Changes to an antibody Fv against a bacterial HTH arsR-type domain-containing protein

The target is a bacterial HTH arsR-type domain-containing protein, with the sequence: MEQIEKISEIYKVFSDPTRLKIIHLLLGRRHLCVNGITKHLDISQSAVSQHLRILRQADLVHANKHYNFVHYSINRERLAEFNELVTNVLGENFLKN

The starting Fv, with VH and VL each numbered sequentially, is: VH: EVKLVESGGGLVQPGGSRKLSCAASGFTFSKYDMAWVRQAPGKGPEWVAFIEKEGLEEYYADTVTGRFTISRENAKNTLYLEMSSLRSEDTAMYYCARIYYTVYDGEFLDYWGQGTSVTVSS VL: DVVMTQTPLSLPVSLGDQASISCRSSQSISKNNGFIDLHWYLQKPGQSPKLLIYKVSDRASGVPDRFSGSGSGTDFTLKISRVEAEDLGVYFCSQRGFYTETFGGGTKLEIK

Structure prediction before any mutation:
């Protein structure tokens, strides 16, 4: 029951296509700042910042300050934890064949 | 085979301008961050500029900020360095370099071109 | 800024000798993820630098096991167990910052 609720909360974060695009963008990179993400996604900087807040609150990204820049990177440990939760709830046989 | 070939160097007067090019082949150029690194005669290398693989971010060494511009054309597999307000201390061999990154191996310059020489006459 | 200091500046050797090159950083270079992005490059005469060792001790592809890197904190070492003619040239250490890279001044490995 607790695992199902944990999965549901992460899926709510993933349900937004913009947040999935941000995750996908960051998975191929060490980090990006808000301006770099905004340039790729062609949406407002404020919308990107709101999505990054949601991702950070879900512990899916890290925010690291370096001089005057905040750089965002994927929390790979959190993604691995999520993958294990999905496997535990849905079962290996469901995901395989 | 990974290949990086720089061009556009030469002799230039102080205050002058120069545009360097780096032709990339043997790998998917658009999947790699790139750098310019320079080396004055008898000295160690000095990082000059960085560009993210889709051109989303660019960073510069303090010694060149405001005078140099890094850019890339992924459709042409080409990296550029526009240099202006050149000074004698900019005299060096200029290399383009590929930045390798994985979460497991870290980040480093895994391939360097042969370089193109820029000489700023005193 | 991080300063990388290499010693010696010149290292004359005979073929078959062991060689040891030191690199010191002006401050600790550990990253948030625990990595130390400390790398070694070899520049042979008339050539550009080529990656030799990355992440303190990991050999790049095709690098013989006679090359070994070690160190921690601010002190790092490259060792060559038996110098061969193809090992001659200038060795540079570097550290990779957030988006920057800082190189040492070099150590020339040459025949006595």
């Amino acid at each position: 029951m607790e695992q199902i609720e944990k999965i549901s909360e992460i899926y709510k974060v993933f349900s937004d296509p913009t947040r999935l695009k941000i995750i996908h963008l960051l998975l191929g990179r060490r980090h990006l700042c808000v301006n770099g993400i905004t340039k790729h996604l062609d949406i407002s900087q404020s919308a990107v910042s709101q999505h990054l807040r949601i991702l950070r609150q879900a512990d899916l990204v890290h925010a690291n300050k370096h001089y005057n820049f905040v750089h965002y990177s994927i929390n790979r440990e959190r993604l691995a934890e999520f993958n294990e939760l999905v496997t535990n709830v849905l079962g290996e046989n469901f995901l395989k064949n | 085979e990974v290949k990086l070939v720089e061009s556009g160097g030469g002799l230039v007067q102080p205050g002058g301008s120069r545009k360097l090019s780096c032709a990339a082949s043997g790998f998917t150029f658009s999947k790699y961050d790139m750098a310019w690194v320079r080396q004055a005669p008898g000295k160690g290398p000095e990082w000059v500029a960085f560009i993210e693989k889709e051109g989303l971010e660019e960073y510069y060494a303090d010694t060149v900020t405001g005078r140099f511009t890094i850019s890339r054309e992924n459709a042409k597999n080409t990296l550029y360095l526009e240099m202006s307000s050149l000074r004698s201390e900019d005299t060096a061999m200029y290399y383009c370099a590929r930045i390798y990154y994985t979460v497991y191996d870290g980040e480093f310059l895994d391939y360097w071109g042969q370089g193109t020489s820029v000489t700023v006459s005193s | 800024d991080v300063v990388m200091t290499q010693t010696p500046l010149s290292l004359p050797v005979s073929l078959g000798d062991q060689a040891s090159i030191s690199c010191r950083s002006s401050q600790s270079i550990s990253k948030n993820n625990g990595f130390i992005d400390l790398h070694w490059y070899l520049q042979k005469p008339g050539q550009s630098p080529k990656l030799l060792i990355y992440k303190v001790s990991d050999r790049a592809s095709g690098v013989p096991d006679r090359f070994s890197g070690s160190g921690s904190g601010t002190d790092f070492t490259l060792k060559i167990s038996r110098v061969e003619a193809e090992d001659l040239g200038v060795y540079f250490c570097s550290q990779r910052g957030f988006y920057t890279e800082t190189f040492g001044g070099g150590t020339k490995l040459e025949i006595k």

All structures and binding outcomes here are computed predictions, with no affinity measurements behind them.

With tyrosine in place of VH Lys53, leucine in place of VH Tyr101, tyrosine in place of VL Phe98 and phenylalanine in place of VL Tyr99, predicted binding suffers greatly. In the starting design, Lys53 hydrogen-bonds to the backbone of target Gly28, Tyr101 rests against target Arg30, and Phe98 lies against target His31, His66 and His71. The variant cannot be placed reliably, so no single change can be blamed. The starting design remains the current lead.

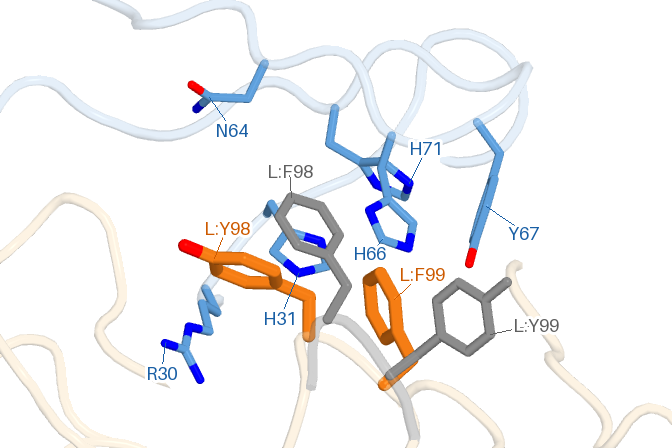
VL Phe98 to tyrosine and Tyr99 to phenylalanine, laid onto the earlier pose near target His31, His66 and His71, with old side chains gray, new ones orange and target residues blue. Here and below, any dashes link polar atoms that lie close in one sampled model; the text counts only contacts that most of the models share.

Threonine in place of VH Glu54, together with glutamine in place of VL Phe98, lowers predicted affinity. Threonine cannot reproduce the salt bridge from Glu54 to target Arg29, and glutamine offers the target histidines no aromatic face. Either loss could matter, but the variant's pose is uncertain. Neither change is kept.

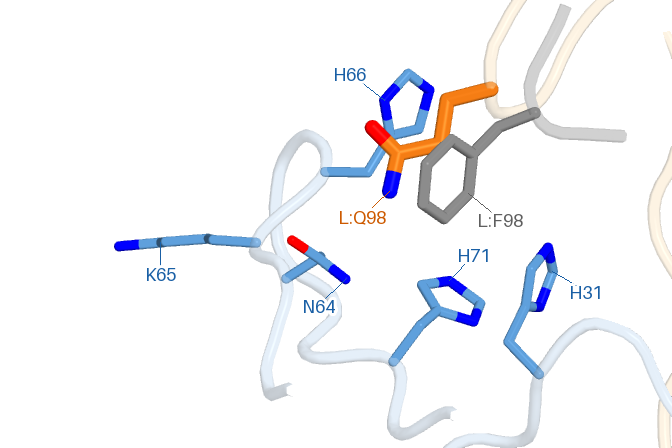
VL Phe98 to glutamine, laid onto the earlier pose near target His31, His66 and His71.

The variant with methionine in place of VH Leu56, glutamine in place of VH Glu57 and glycine in place of VL Asn32 is a predicted regression from the current lead. Leu56 normally nestles among target Leu32, Gly36, Lys39 and His40, while Glu57 hydrogen-bonds to the backbone of target Cys33. Asn32 only grazes target Asn64. No dependable pose emerges, though a more flexible side chain and a weaker hydrogen-bond acceptor may suit the VH site less well. The changes are dropped.

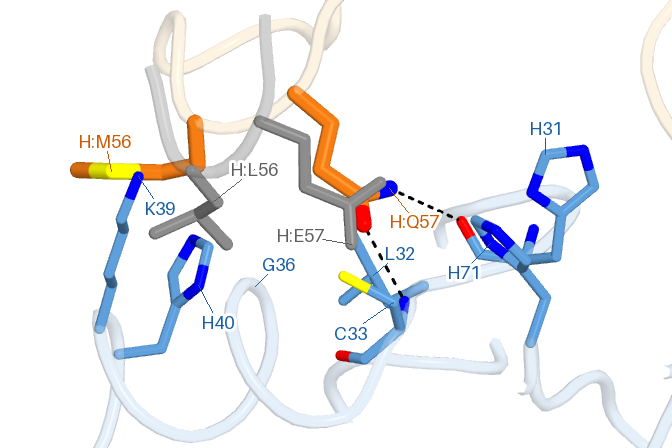
VH Leu56 to methionine and Glu57 to glutamine, with target Leu32, Cys33, Gly36, Lys39 and His40.

With aspartate in place of VL Ser30 and glutamate in place of VL Gly34, modelled engagement with the target likely intensifies. Neither position makes a steady contact before or after. Elsewhere, VL Phe98 gains a backbone hydrogen bond to target His31, and VL Tyr99 settles against target His66. Added negative charge may suit this arginine-rich surface, although the contacts do not establish that. This variant becomes the current lead.

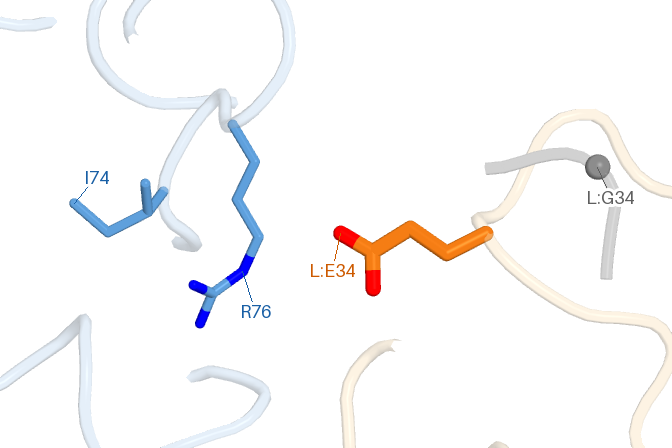
VL Gly34 to glutamate near target Ile74 and Arg76, with the old binder laid onto the new pose.

As for leucine in place of both VH Lys53 and VL Tyr99, predicted binding suffers severely. Leucine can supply neither the lysine's side-chain hydrogen-bond donor nor the ring that meets target His66. The pose is unresolved, and removing a positive charge beside target Arg29 is evidently not enough to rescue the pair. The lead stands.

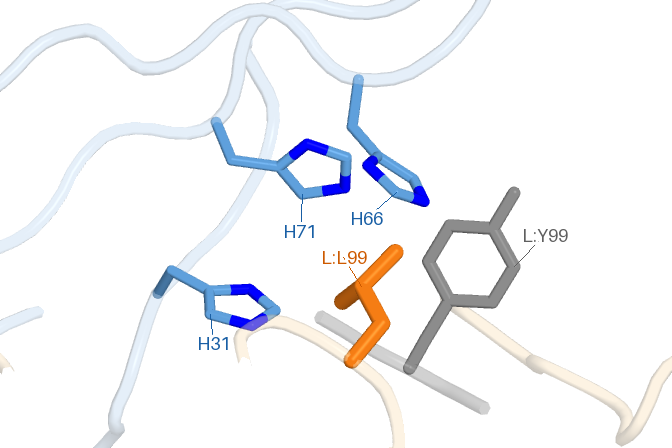
VL Tyr99 to leucine, with target His31, His66 and His71.

Lysine in place of VH Leu56, combined with tryptophan in place of VL Arg96, sharply lowers computed affinity. Leu56 lies against target Lys39 and His40, where a new positive charge could be repelled. Arg96 only brushes target Arg30, but a bulky indole may crowd its surroundings. Both explanations are conjecture without a reliable pose, and both changes are discarded.

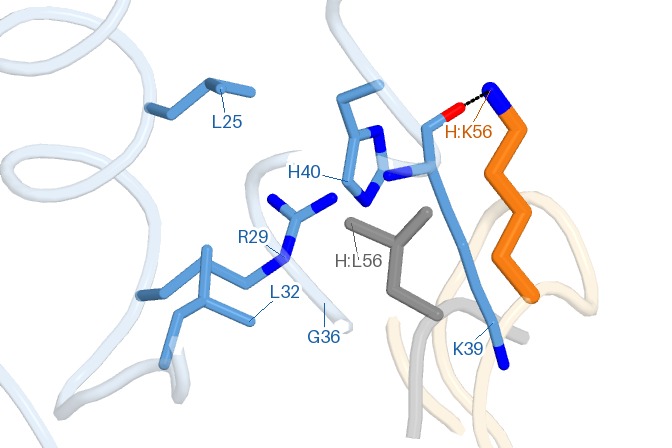
VH Leu56 to lysine, with target Leu32, Gly36, Lys39 and His40.

Proline in place of VH Gly55 with phenylalanine in place of VH Tyr101 gives a large predicted regression. The Gly55 backbone hydrogen-bonds to target Lys39, and proline would restrict the shapes this loop can take. Phenylalanine retains the ring that meets target Arg29 and Arg30, making proline the likelier culprit, though the variant's placement is uncertain. The lead is unchanged.

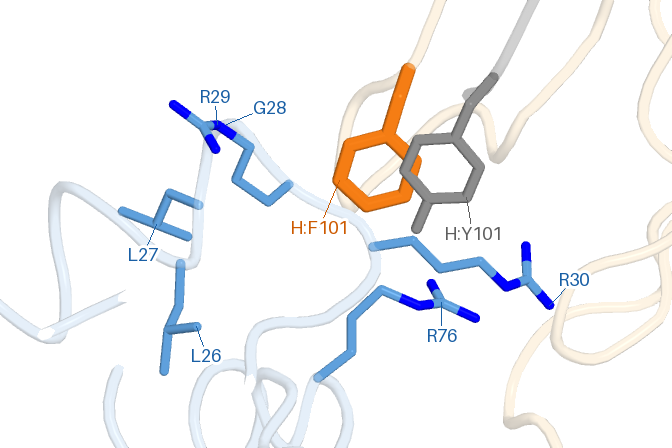
VH Tyr101 to phenylalanine, with target Leu27, Gly28, Arg29 and Arg30.

With phenylalanine in place of VH Lys53, aspartate in place of VL Asn33, glutamine in place of VL Arg96 and arginine in place of VL Tyr99, modelled engagement likely fades a great deal. No trustworthy pose results. The lysine that bonds to target Gly28 and the ring against target His66 again disappear together, so their contributions remain entangled, while Asn33 and Arg96 have little direct contact to lose. Nothing is carried forward.

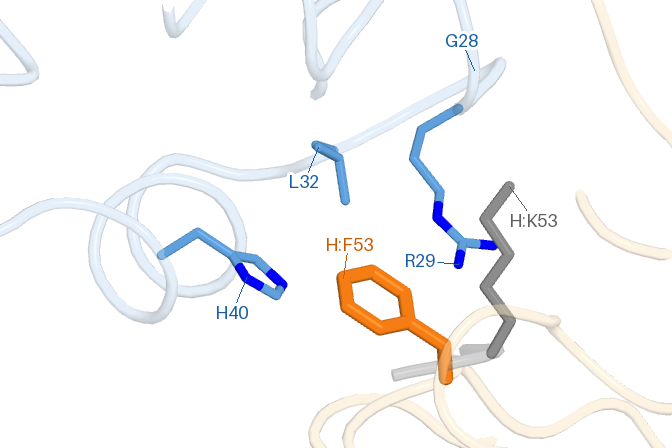
VH Lys53 to phenylalanine, with target Gly28 and Arg29.

With tyrosine alone in place of VH Val103, predicted binding improves. Both residues lie against target Arg76, and the larger side chain plausibly covers more of the arginine. The gain comes despite VL Arg96 moving close to the like charge of target Arg30. Tyr103 joins the current lead.

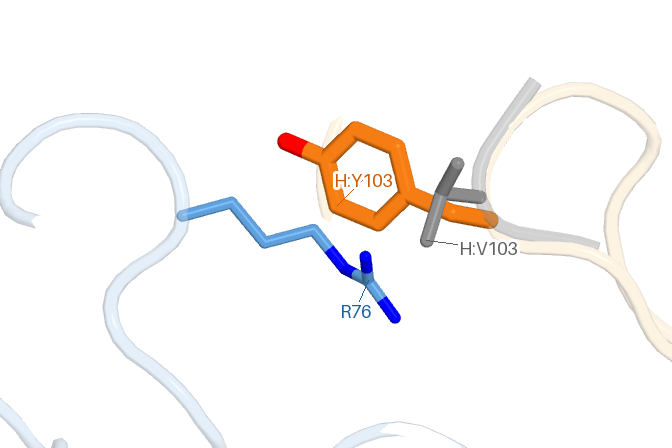
VH Val103 to tyrosine, with target Arg76.

Aspartate in place of VH Glu107, alanine in place of VL Val56 and aspartate in place of VL Thr100 together raise predicted affinity. The shorter Asp107 preserves both the packing and the salt bridge with target Arg30, and VL Arg96 no longer sits close to that arginine. Neither altered VL position touches the target steadily. Relief of repulsion may contribute, but the credit cannot be divided, and all three changes are kept.

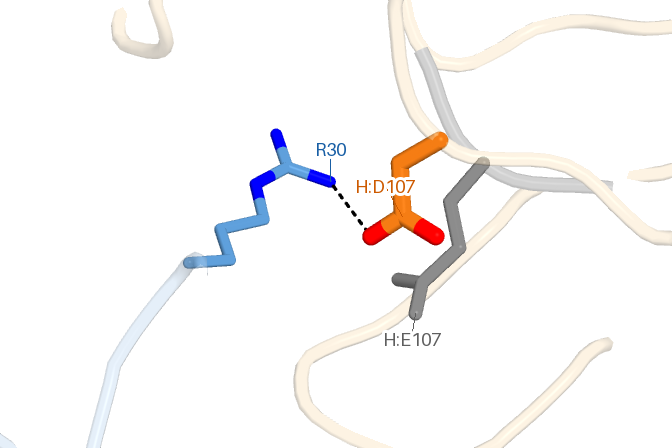
VH Glu107 to aspartate, with target Arg30.

Aspartate in place of VL Glu101 is a predicted step back from the current lead. Neither residue contacts the target steadily, yet the backbone hydrogen bond between VH Gly55 and target Lys39 disappears. The effect is presumably indirect, and the change is set aside.

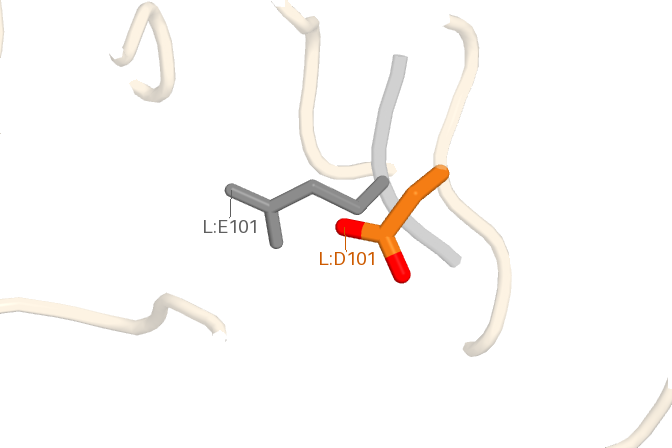
VL Glu101 to aspartate, with no target residue close enough to be drawn.

With leucine in place of VH Tyr103, methionine in place of VH Leu109, serine in place of VL Asp30 and aspartate in place of VL Glu101, modelled engagement likely strengthens. Where tyrosine meets only target Arg76, Leu103 also reaches target Leu27 and Ile74 and forms a backbone hydrogen bond to Arg76. VH Tyr101 gains contact with target Gly28 and a hydrogen bond to the backbone of target Arg29, and VH Leu56 regains target Leu32.

The other altered positions make no steady contact, and VL Asp101 is unfavorable when tried alone. Leucine's fit against a hydrophobic patch is therefore the most plausible explanation, though it is not isolated. All four changes enter the current lead.

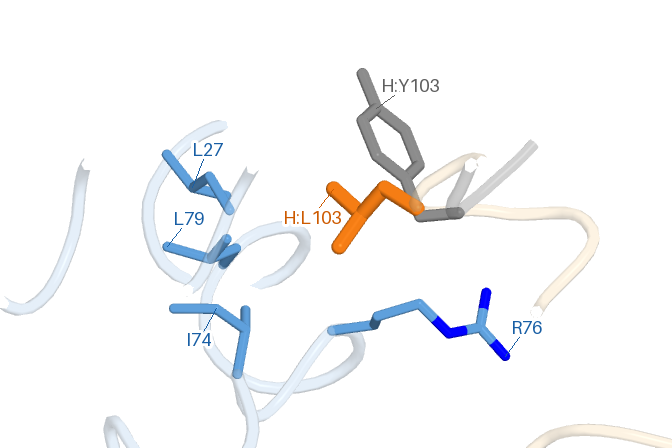
VH Tyr103 to leucine, with target Leu27, Ile74, Arg76 and Leu79.

On substituting serine in place of VH Tyr104 and glycine in place of VL Glu34, predicted binding suffers. In the current lead, Glu34 now forms a salt bridge and a backbone hydrogen bond with target Arg76, despite the nearby target Glu77. Glycine loses both, while Tyr104 has only a glancing contact to give up. VH Leu103 also slips from target Leu27, and VL Phe35 from target Arg30. The missing acid seems the likelier cause, and the lead is retained.

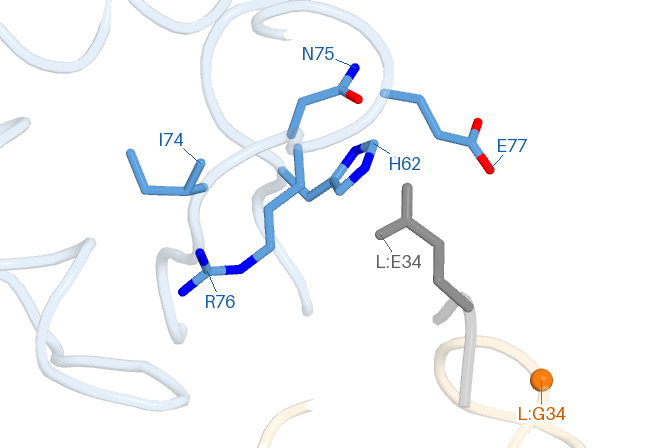
VL Glu34 to glycine, with target Ile74, Arg76 and Glu77.

Phenylalanine in place of both VH Tyr101 and VL Asp100 leaves predicted affinity about the same. Phe101 still lies along target Gly28, Arg29 and Arg30 but lacks the tyrosine's hydrogen bonds to the backbone of target Leu27 and Arg29. Phe100 gives up the aspartate's hydrogen bond to target His66. Packing shifts elsewhere, with VL Tyr99 gaining target His31 and VH Leu103 losing target Leu27. The lost bonds appear dispensable or compensated, which adds to the suspicion of proline in the earlier VH Phe101 variant. The lead is not replaced.

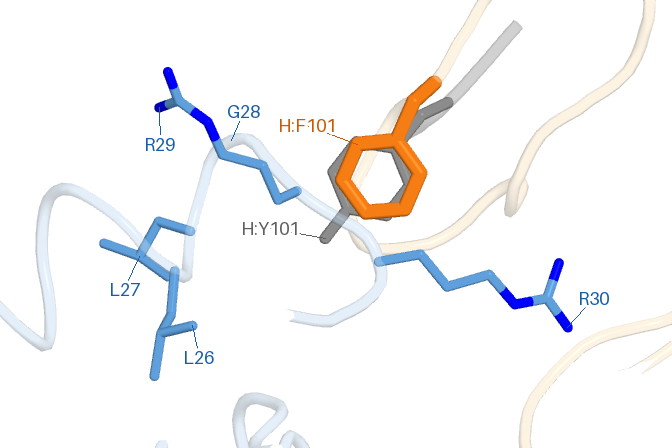
VH Tyr101 to phenylalanine, with target Leu27, Gly28, Arg29 and Arg30.

Isoleucine in place of VH Leu56 with methionine in place of VL Tyr99 is predicted to fall far below the current lead. Ile56 keeps target Gly36 and His40 but loses Leu32 and Lys39, perhaps because it branches nearer the backbone. Met99 retains target His66 and His71 and adds His31, though without an aromatic ring. VH Tyr59 gains a hydrogen bond to target His71 but leaves target Phe69, and VL Asp1 loses its bond to target Tyr67. Either change could be responsible, and neither is kept.

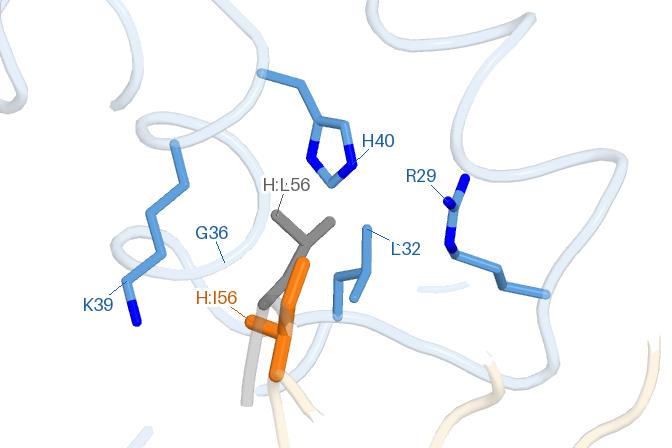
VH Leu56 to isoleucine, with target Leu32, Gly36, Lys39 and His40.

The best design overall, predicted to bind far better than the start, carries VH Leu103, Asp107 and Met109 and VL Glu34, Ala56, Asp100 and Asp101: VH: EVKLVESGGGLVQPGGSRKLSCAASGFTFSKYDMAWVRQAPGKGPEWVAFIEKEGLEEYYADTVTGRFTISRENAKNTLYLEMSSLRSEDTAMYYCARIYYTLYDGDFMDYWGQGTSVTVSS VL: DVVMTQTPLSLPVSLGDQASISCRSSQSISKNNEFIDLHWYLQKPGQSPKLLIYKASDRASGVPDRFSGSGSGTDFTLKISRVEAEDLGVYFCSQRGFYDDTFGGGTKLEIK

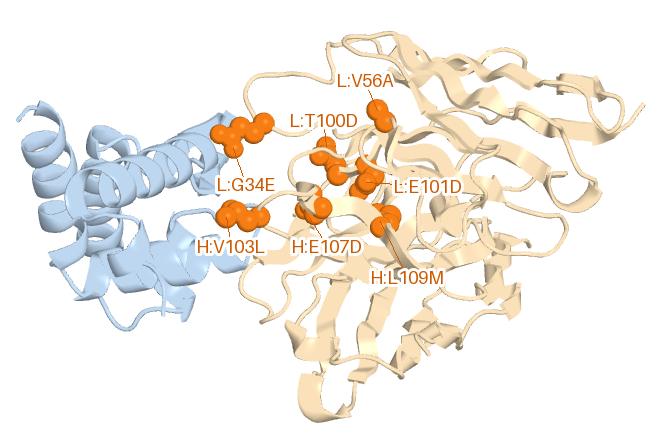
The final complex, with the target pale blue, the binder pale orange and side chains that differ from the start as orange spheres.

The predictions favor acids facing the target's arginines: VH Glu52 and Glu54 at Arg29, VH Asp107 and VL Asp37 at Arg30, and VL Glu34 at Arg76. They favor leucine at VH 56, against the target's Leu32, Gly36, Lys39 and His40, and at VH 103, against its Leu27, Ile74 and Arg76. Aromatic rings suit VH 101, along target Gly28 to Arg30, and VL 98 and 99, at the target's histidine cluster. VH Lys53, Gly55 and Glu57 supply hydrogen bonds in the modelled complex and are best retained.

The predictions discourage proline at VH 55, replacing VH Leu56 even with similar residues, stripping the acid from VH 54 or VL 34, and exchanging VH Lys53 or the VL 98 and 99 aromatics. These cautions all come from combined changes, so they apply more firmly to the combinations than to any single residue.